# Substitutions in a nanobody against a DUF6922 domain protein

The target was a DUF6922 domain-containing protein from Bacteroidota.

Target sequence: MEKNKIWFIHRILEYGLLRDWVFILKKYGIDEIAQIAINLKDLDKKTISLISVLSGVPKENFLCYNTEASNQKHWNLKKVNE

Starting nanobody, numbered sequentially along the chain: QVQLQESGGGLEQAGDSLRLSCAASGLTFSTSSFGWFRQAPGKEREFVAYISFSGVFTYYTNSVKGRFTISRDNAKNTVYLQMNSLKPEDTAVYYCARGIRYYPIDTEEGYDYWGQGTQVTVSS

A model of the two together, with the target as the first chain:
């Protein structure tokens, strides 16, 4: 059940309008949203860039930022996937 | 200076419940996230559960979903793992760990401080 919140956040980050983004940022805060986003594998690069600017988290910390990783499941790092 | 101390492990029978505790000191608990990991004999340590610093977000490995619940009590600086419907395959040493901010939550690399572990043994 707990992943329902993460799934909801993921959908808003992928497909949400500005209003939806304002809602989750006010409800959860940028720090929690950024922590979730770095662990998601299917984020658009524009979305990663936006969260990076808002949170101060470097793009390199996002799991899916390394482009070849976008074709793989959740985490593309060899140690993470084992 | 940071210390994590697990407790509550023991010998249980399949179907029983057990609650693990992790007392944290030397850190700012309210801004720390935590995870539980476990290591069965001869196997690699594996992710079990995560709780965010606010407690709003939790995540579980598939094999424990619906049976285990992670929670936190900021007043006691303690993280809990409630383990229901125990199975023999849950037998392992359970470790509490403090999450590194903005790192992956389901790998050991995302955690910088670890407890010494508490043994959970489930007989059939």
């Amino acid at each position: 059940m707990e992943k329902n919140k993460i799934w909801f956040i993921h959908r808003i980050l992928e497909y949400g309008l500005l209003r939806d983004w304002v809602f989750i940022l006010k409800k959860y805060g940028i720090d929690e949203i950024a922590q979730i986003a770095i662990n998601l594998k299917d984020l658009d690069k524009k979305t990663i860039s936006l969260i990076s600017v808002l949170s101060g988290v470097p793009k390199e910390n996002f799991l899916c930022y390394n482009t070849e990783a976008s074709n793989q499941k959740h985490w593309n790092l060899k140690k993470v996937n084992e | 200076q940071v210390q994590l101390q697990e407790s509550g492990g023991g010998l249980e029978q399949a179907g029983d419940s057990l609650r693990l505790s992790c007392a944290a000191s030397g850190l700012t608990f309210s801004t720390s996230s935590f995870g539980w990991f476990r290591q069965a004999p001869g196997k690699e340590r594996e992710f079990v559960a995560y709780i965010s610093f606010s407690g709003v977000f939790t995540y579980y490995t598939n094999s424990v979903k619906g049976r285990f619940t992670i929670s936190r009590d900021n007043a006691k600086n303690t993280v809990y793992l409630q383990m229901n419907s125990l199975k023999p395959e849950d037998t392992a040493v359970y470790y509490c760990a403090r999450g590194i901010r903005y790192y992956p939550i389901d790998t050991e690399e995302g955690y910088d401080y670890w407890g010494q572990g508490t043994q959970v043994t489930v007989s059939s």

All structures here were computed, as was every verdict on whether binding rose, fell or held steady; nothing was measured.

## S54E

The first variant replaced Ser54, in the nanobody's CDR2 loop, with a negatively charged glutamate. The starting design could not be placed reliably on the target, so the serine had no known partners.

The prediction for S54E was a worse binder. Its placement was also uncertain, leaving no contacts to explain the drop. The starting design remained the current lead.

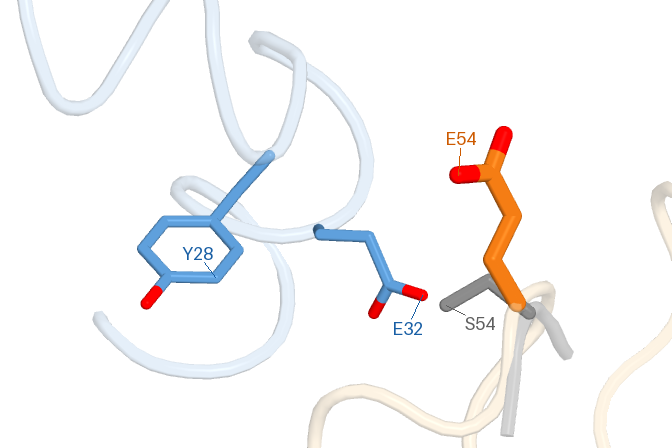
S54E near target Tyr28 and Glu32, with the old side chain in gray, the new one in orange and target residues in blue. The close-ups each come from a single predicted structure, whose polar contacts are dashed; the text counts only contacts that most of the models share.

## Y50W

Tyr50, also in CDR2 and likewise without assignable contacts, became tryptophan.

Our model estimated that Y50W boosted binding greatly, and it became the current lead. The nanobody now had a credible pose, with Trp50 resting against Gln35 and Ile36 on a target helix. The larger indole ring probably covered this patch more fully than tyrosine could.

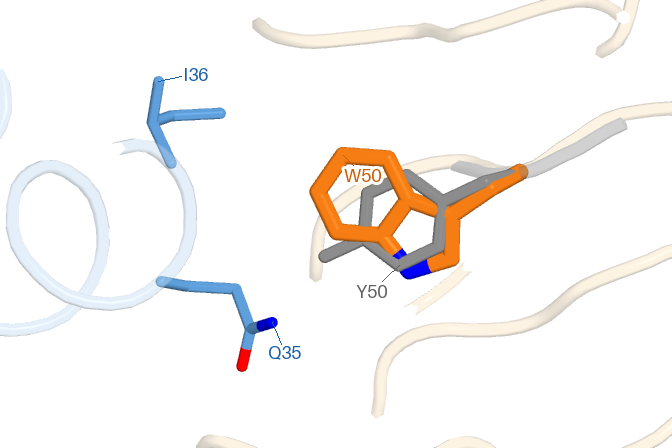
Y50W with target Gln35 and Ile36.

## R101P

Arg101, in CDR3, formed a salt bridge with the target's Asp31. This variant put proline there.

R101P was predicted to leave the nanobody far less able to bind, and it was discarded. No dependable pose remained. Proline has no charge to offer an aspartate, and its ring may also have strained the loop.

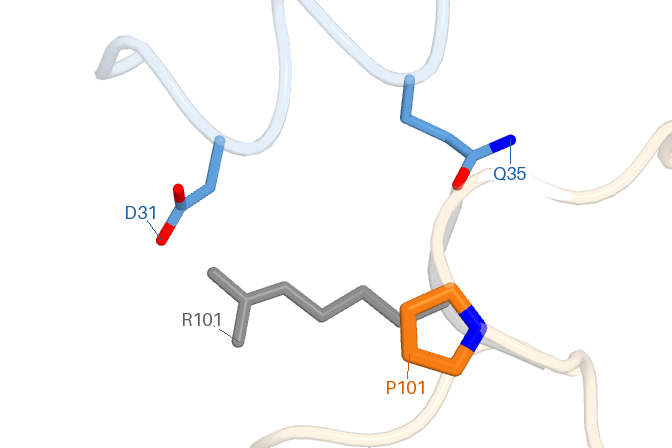
R101P laid onto the earlier design's pose, with target Asp31 and Gln35.

## P104L

Pro104 of CDR3, which only grazed the target's Ile38 and Asn39, was changed to leucine.

Built from the current lead, P104L was computed to be much the weaker binder and was dropped. The model could no longer position it with confidence. Such light contacts hardly explain so large a loss, which suggests that proline's compact ring mattered for the loop's shape.

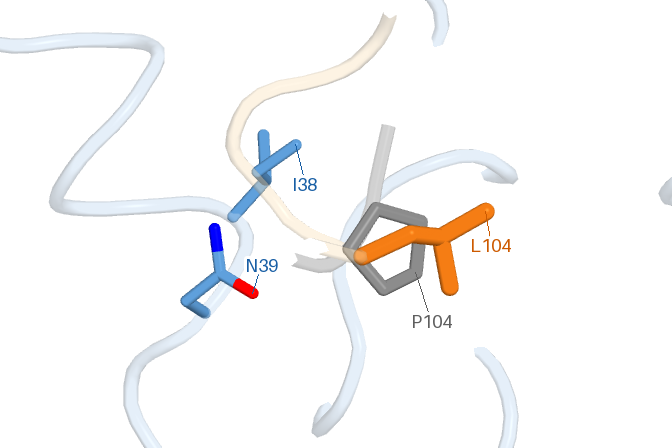
P104L laid onto the earlier design's pose, with target Ile38 and Asn39.

## S54G

In the current lead, Ser54 held the target's Glu32 through both side-chain and backbone hydrogen bonds. Glycine removed the side chain.

S54G was a predicted setback and was not kept. Gly54 retained the backbone bond but lost the other. Nearby, the nanobody's Phe53 lost its backbone bond to Glu32, while its Val56 gained one to target Lys5. A small hydrogen-bond donor appears to suit this spot, which would also fit the earlier result with glutamate, a residue likely to repel Glu32.

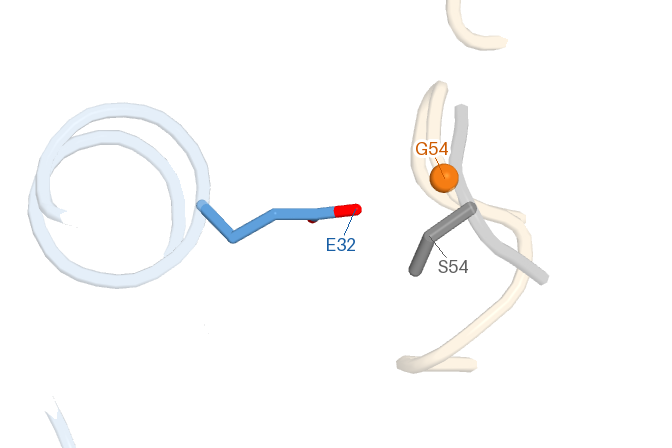
S54G with target Glu32.

## F57H

Phe57 of CDR2 nestled among the target's Lys5, Ile9, Tyr28, Glu32 and Ile36. Histidine offered a smaller, more polar ring.

The forecast for F57H was a far worse binder with no trustworthy pose, so phenylalanine stayed. The isoleucines and tyrosine make this a largely oily site, where histidine's ring nitrogens would probably be costly to bury.

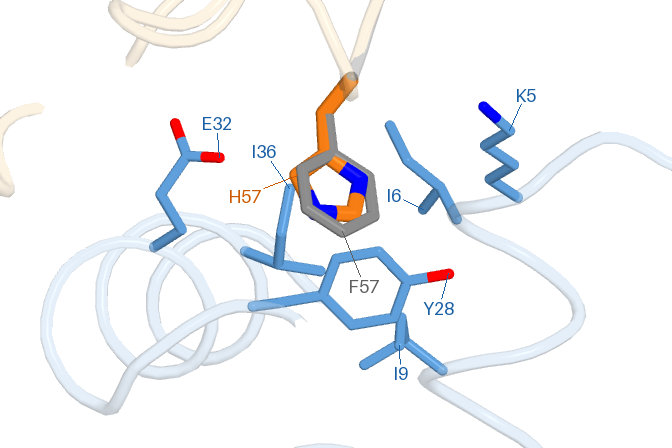
F57H laid onto the earlier design's pose, with target Lys5, Ile6, Ile9, Tyr28, Glu32 and Ile36.

## R101V

Arg101, the salt-bridge partner of target Asp31, was exchanged for a short, nonpolar valine.

Our model estimated that R101V diminished binding sharply, and it was rejected. Its pose was unresolved. Valine lacks proline's backbone restriction, so the lost positive charge and reach looked like the common cause of both drops.

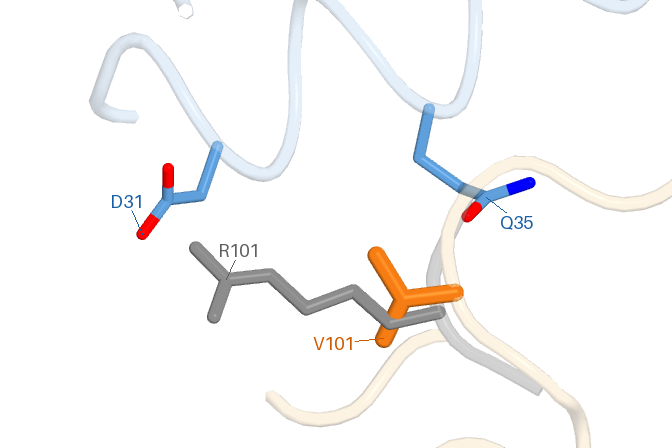
R101V laid onto the earlier design's pose, with target Asp31 and Gln35.

## Y103I

Tyr103 in CDR3 engaged the target through a backbone hydrogen bond to Gln35. It was replaced with isoleucine.

Y103I was expected to leave the nanobody better able to bind, and it joined Y50W in the current lead. Ile103 kept the same bond, but its neighbors changed partners: Tyr102 and Pro104 both settled against target Ile38, and Tyr102 gave up its packing with Gln35. The branched side chain may have helped indirectly, by favoring a loop shape that covered Ile38.

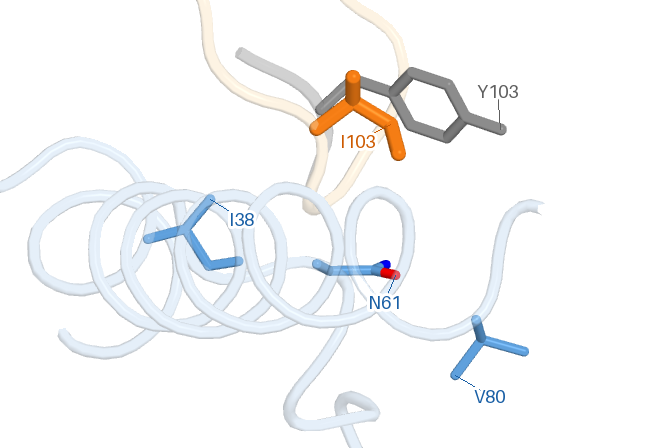
Y103I with target Ile38, Asn61 and Val80.

## P104L

Pro104 now lay against the target's Ile38 and Leu63. Leucine was tried in this new setting.

The variant was predicted to be far weaker than the current lead and was set aside. It had no reliable pose. Although both target partners are hydrophobic, oiliness alone evidently did not replace proline's shape.

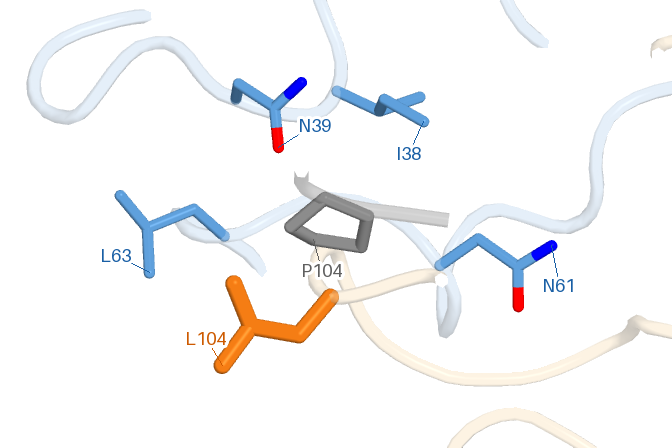
P104L with target Ile38, Asn39, Asn61 and Leu63.

## P104T

The same proline, in contact with target Ile38 and Leu63, became threonine, which is branched and carries a hydroxyl.

P104T was a large setback for modelled binding, and proline was retained. Again the pose was uncertain. Threonine is smaller than leucine, so the shared loss of the backbone-restraining ring seemed a better explanation than bulk alone.

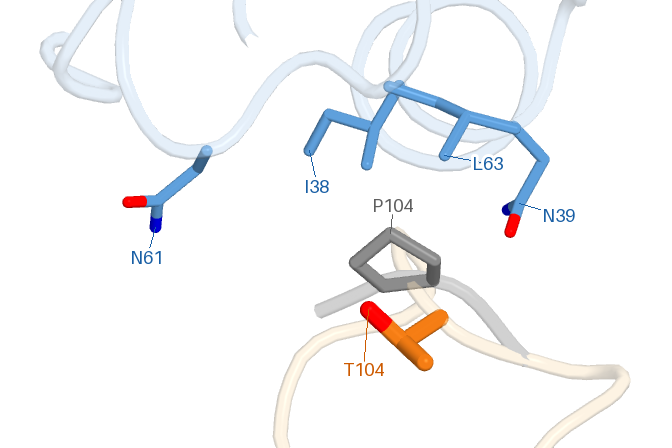
P104T laid onto the earlier design's pose, with target Ile38, Asn39, Asn61 and Leu63.

## F57H

Histidine was tested at position 57 of the updated lead, where phenylalanine still touched target Lys5, Ile9, Tyr28, Glu32 and Ile36.

The computed verdict was a much worse binder, and the lead was unchanged. The variant could not be placed convincingly. The improvement in CDR3 apparently had not eased the need for a nonpolar ring in CDR2.

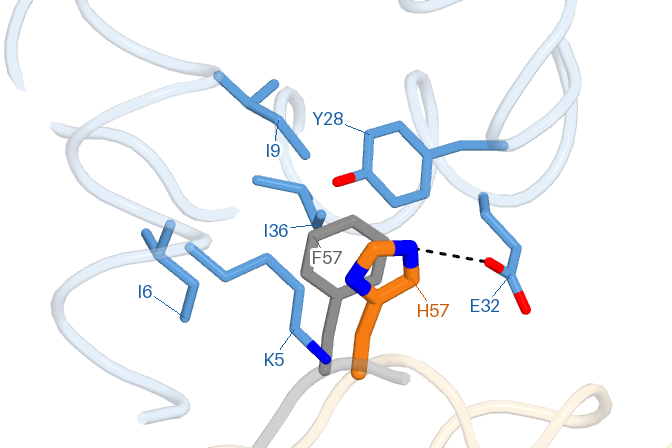
F57H with target Lys5, Ile6, Ile9, Tyr28, Glu32 and Ile36.

## W50Y

Trp50, lying against the target's Gln35 and Ile36, was returned to the original tyrosine.

Our model estimated that W50Y cut binding severely, so tryptophan stayed. The well-defined pose disappeared even with Ile103 present, supporting the idea that the broad indole helped seat the whole nanobody.

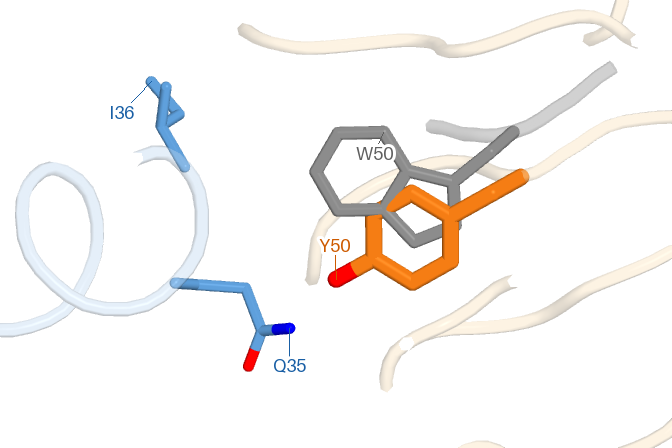
W50Y with target Gln35 and Ile36.

## Y59H

Tyr59 of CDR2 leaned on the target's Ile6. This variant substituted histidine.

Y59H was predicted to leave the nanobody less able to bind and was not carried forward. His59 only brushed Ile6, and over in CDR3, Tyr102 and Pro104 lost their packing with target Ile38. The smaller ring probably gave less support, letting the nanobody shift slightly.

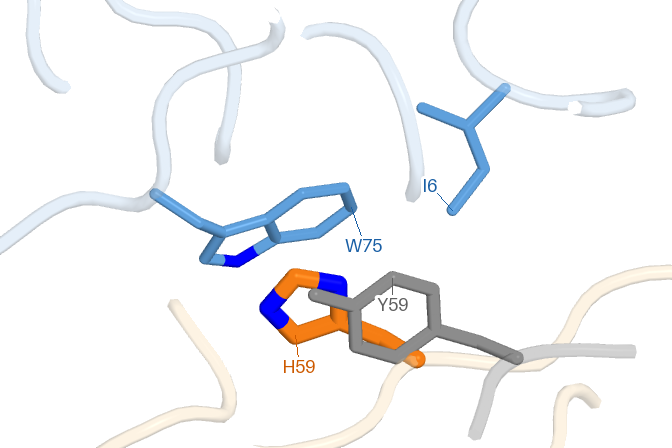
Y59H with target Ile6 and Trp75.

## R101P

Proline was introduced at position 101 of the current lead, where arginine still paired with target Asp31.

This variant was computed to be by far the weaker binder and was discarded. This time it had a pose to inspect. The salt bridge was gone, and Pro101 made only glancing contact with target Gln35. The nanobody's Tyr102 moved back against Gln35, and both it and Pro104 lost their packing with Ile38. The substitution thus seemed to cost a charge pair and the loop's fit together.

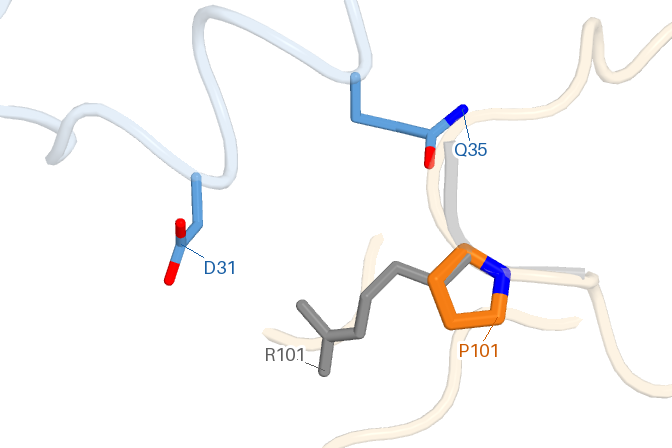
R101P with target Asp31 and Gln35.

## Y102N

Tyr102 of CDR3 hydrogen-bonded to target Asp31, pressed against Asp31, Ala34, Ile38 and Val57, and had backbone hydrogen bonds with Gln35 and Asn61. It was changed to asparagine.

Y102N was a major predicted setback and was dropped. No credible pose emerged. Asparagine can form hydrogen bonds, but it probably lacked the length and flat surface to span this site.

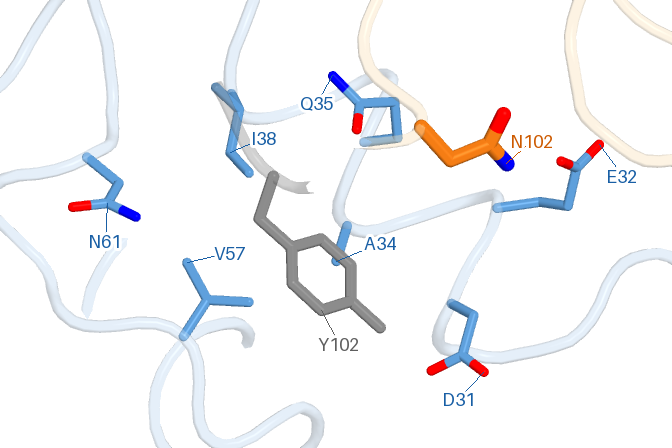
Y102N laid onto the earlier design's pose, with target Asp31, Glu32, Ala34, Gln35, Ile38, Val57 and Asn61.

## I105Y

Ile105 in CDR3 sat against the target's Asn39 and shared a backbone hydrogen bond with it. Tyrosine took its place.

The prediction for I105Y was a far worse binder, so isoleucine remained. With the variant's placement uncertain, the cause was unclear, though the long ring may have crowded Asn39 or distorted the loop.

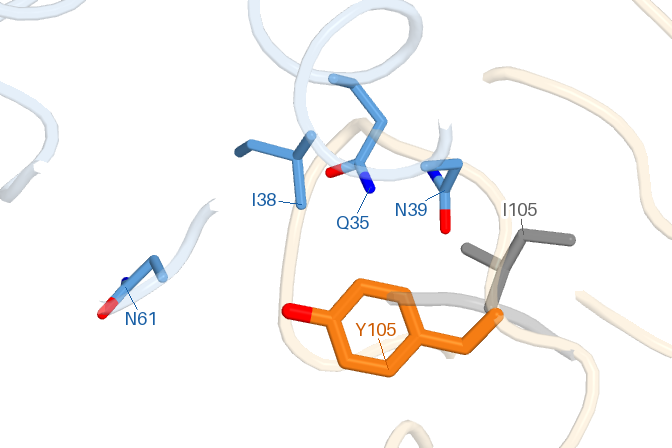
I105Y laid onto the earlier design's pose, with target Gln35, Ile38, Asn39 and Asn61.

## F53K

Phe53 of CDR2 rested against the target's Asp31 and Glu32. It was replaced with lysine.

Our model estimated that F53K boosted binding, and it became the current lead. Lys53 formed a salt bridge with Asp31, stayed in contact with Glu32 and added a backbone hydrogen bond to it. A positive amine likely suited these two acidic residues better than an uncharged ring, while lysine's carbon chain preserved some packing.

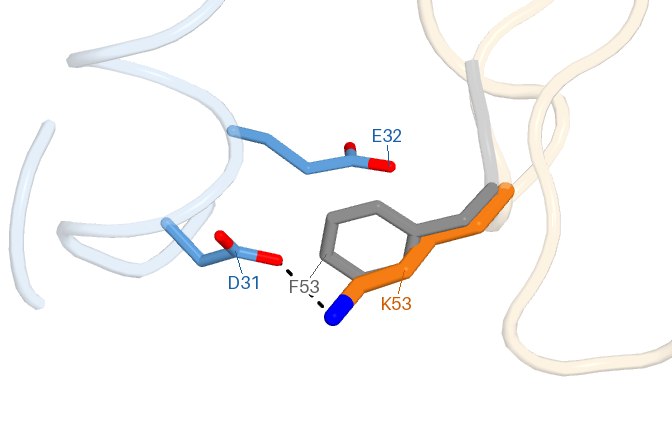
F53K with target Asp31 and Glu32.

## P104S

Pro104, still against target Ile38 and Leu63, was changed to a small, polar serine.

P104S was expected to leave the nanobody less able to bind and was not kept. Ser104 traded proline's packing for a hydrogen bond to target Asn39. The nanobody's Tyr102 shifted its packing from Ile38 to Gln35, and its Phe57 picked up target Ile6. The new bond may have softened the loss relative to leucine and threonine, though those were tested on earlier leads.

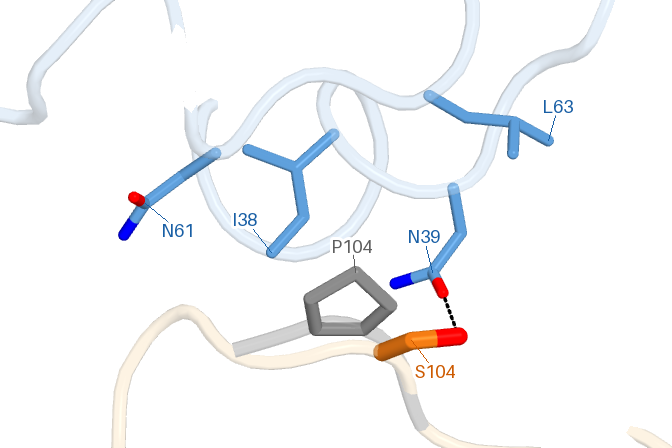
P104S with target Ile38, Asn39, Asn61 and Leu63.

## P104L

Leucine was placed at position 104 of the Lys53 lead, removing proline's contacts with target Ile38 and Leu63.

The variant was predicted to be much the weaker binder and was rejected. Once more it had no dependable pose, suggesting that the added salt bridge could not make up for losing the proline.

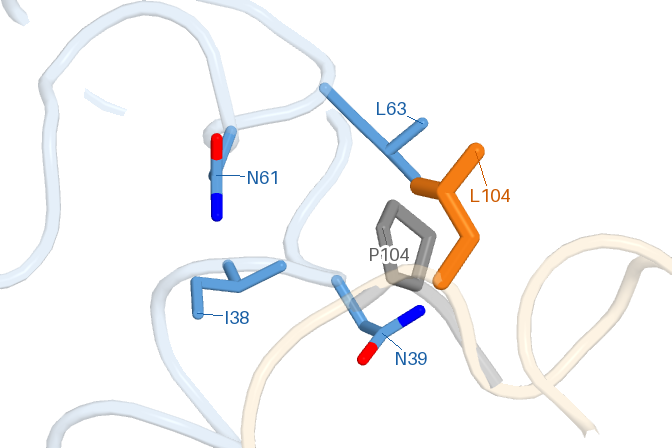
P104L laid onto the earlier design's pose, with target Ile38, Asn39, Asn61 and Leu63.

## Y50W/F53K/Y103I

The best design overall carried Y50W/F53K/Y103I. It was predicted to bind far better than the starting nanobody, although confidence in its modelled interface was only moderate.

Final sequence: QVQLQESGGGLEQAGDSLRLSCAASGLTFSTSSFGWFRQAPGKEREFVAWISKSGVFTYYTNSVKGRFTISRDNAKNTVYLQMNSLKPEDTAVYYCARGIRYIPIDTEEGYDYWGQGTQVTVSS

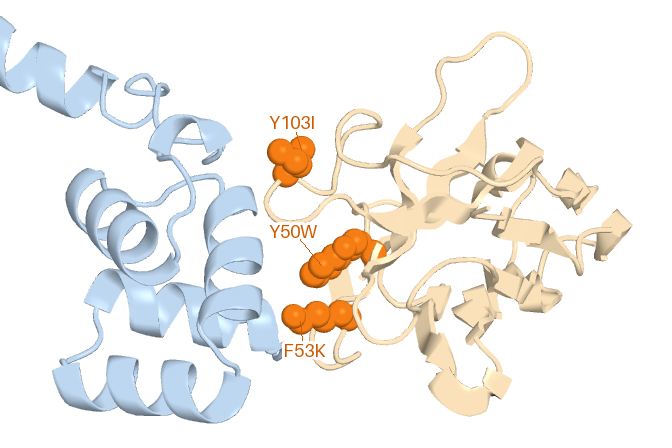
The whole final complex, with the target in pale blue, the nanobody in pale orange and side chains that differ from the start as orange spheres.

## What this target wants from a binder

The predictions favored large aromatic side chains in CDR2: Trp50 against target Gln35 and Ile36, Phe57 in the site around Ile9, Tyr28 and Ile36, and Tyr59 against Ile6. Around the target's acidic Asp31 and Glu32, they favored positive charges and hydrogen-bond donors, with the nanobody's Lys53 and Arg101 pairing with Asp31 and its Ser54 bonding to Glu32.

In CDR3, they favored a long aromatic donor at 102, isoleucine at 103 and 105, and proline at 104. This arrangement covered target Ile38 and made backbone hydrogen bonds with Gln35, Asn39 and Asn61. The nanobody's Ser52, Val56 and Asp106 also met target Glu32, Tyr28 and Lys41, respectively, but were never varied.

The predictions argued against smaller or more polar replacements at nanobody positions 50, 57, 59 and 102, glutamate or glycine at 54, losing the charge at 101, giving up the proline at 104, and a bulky ring at 105.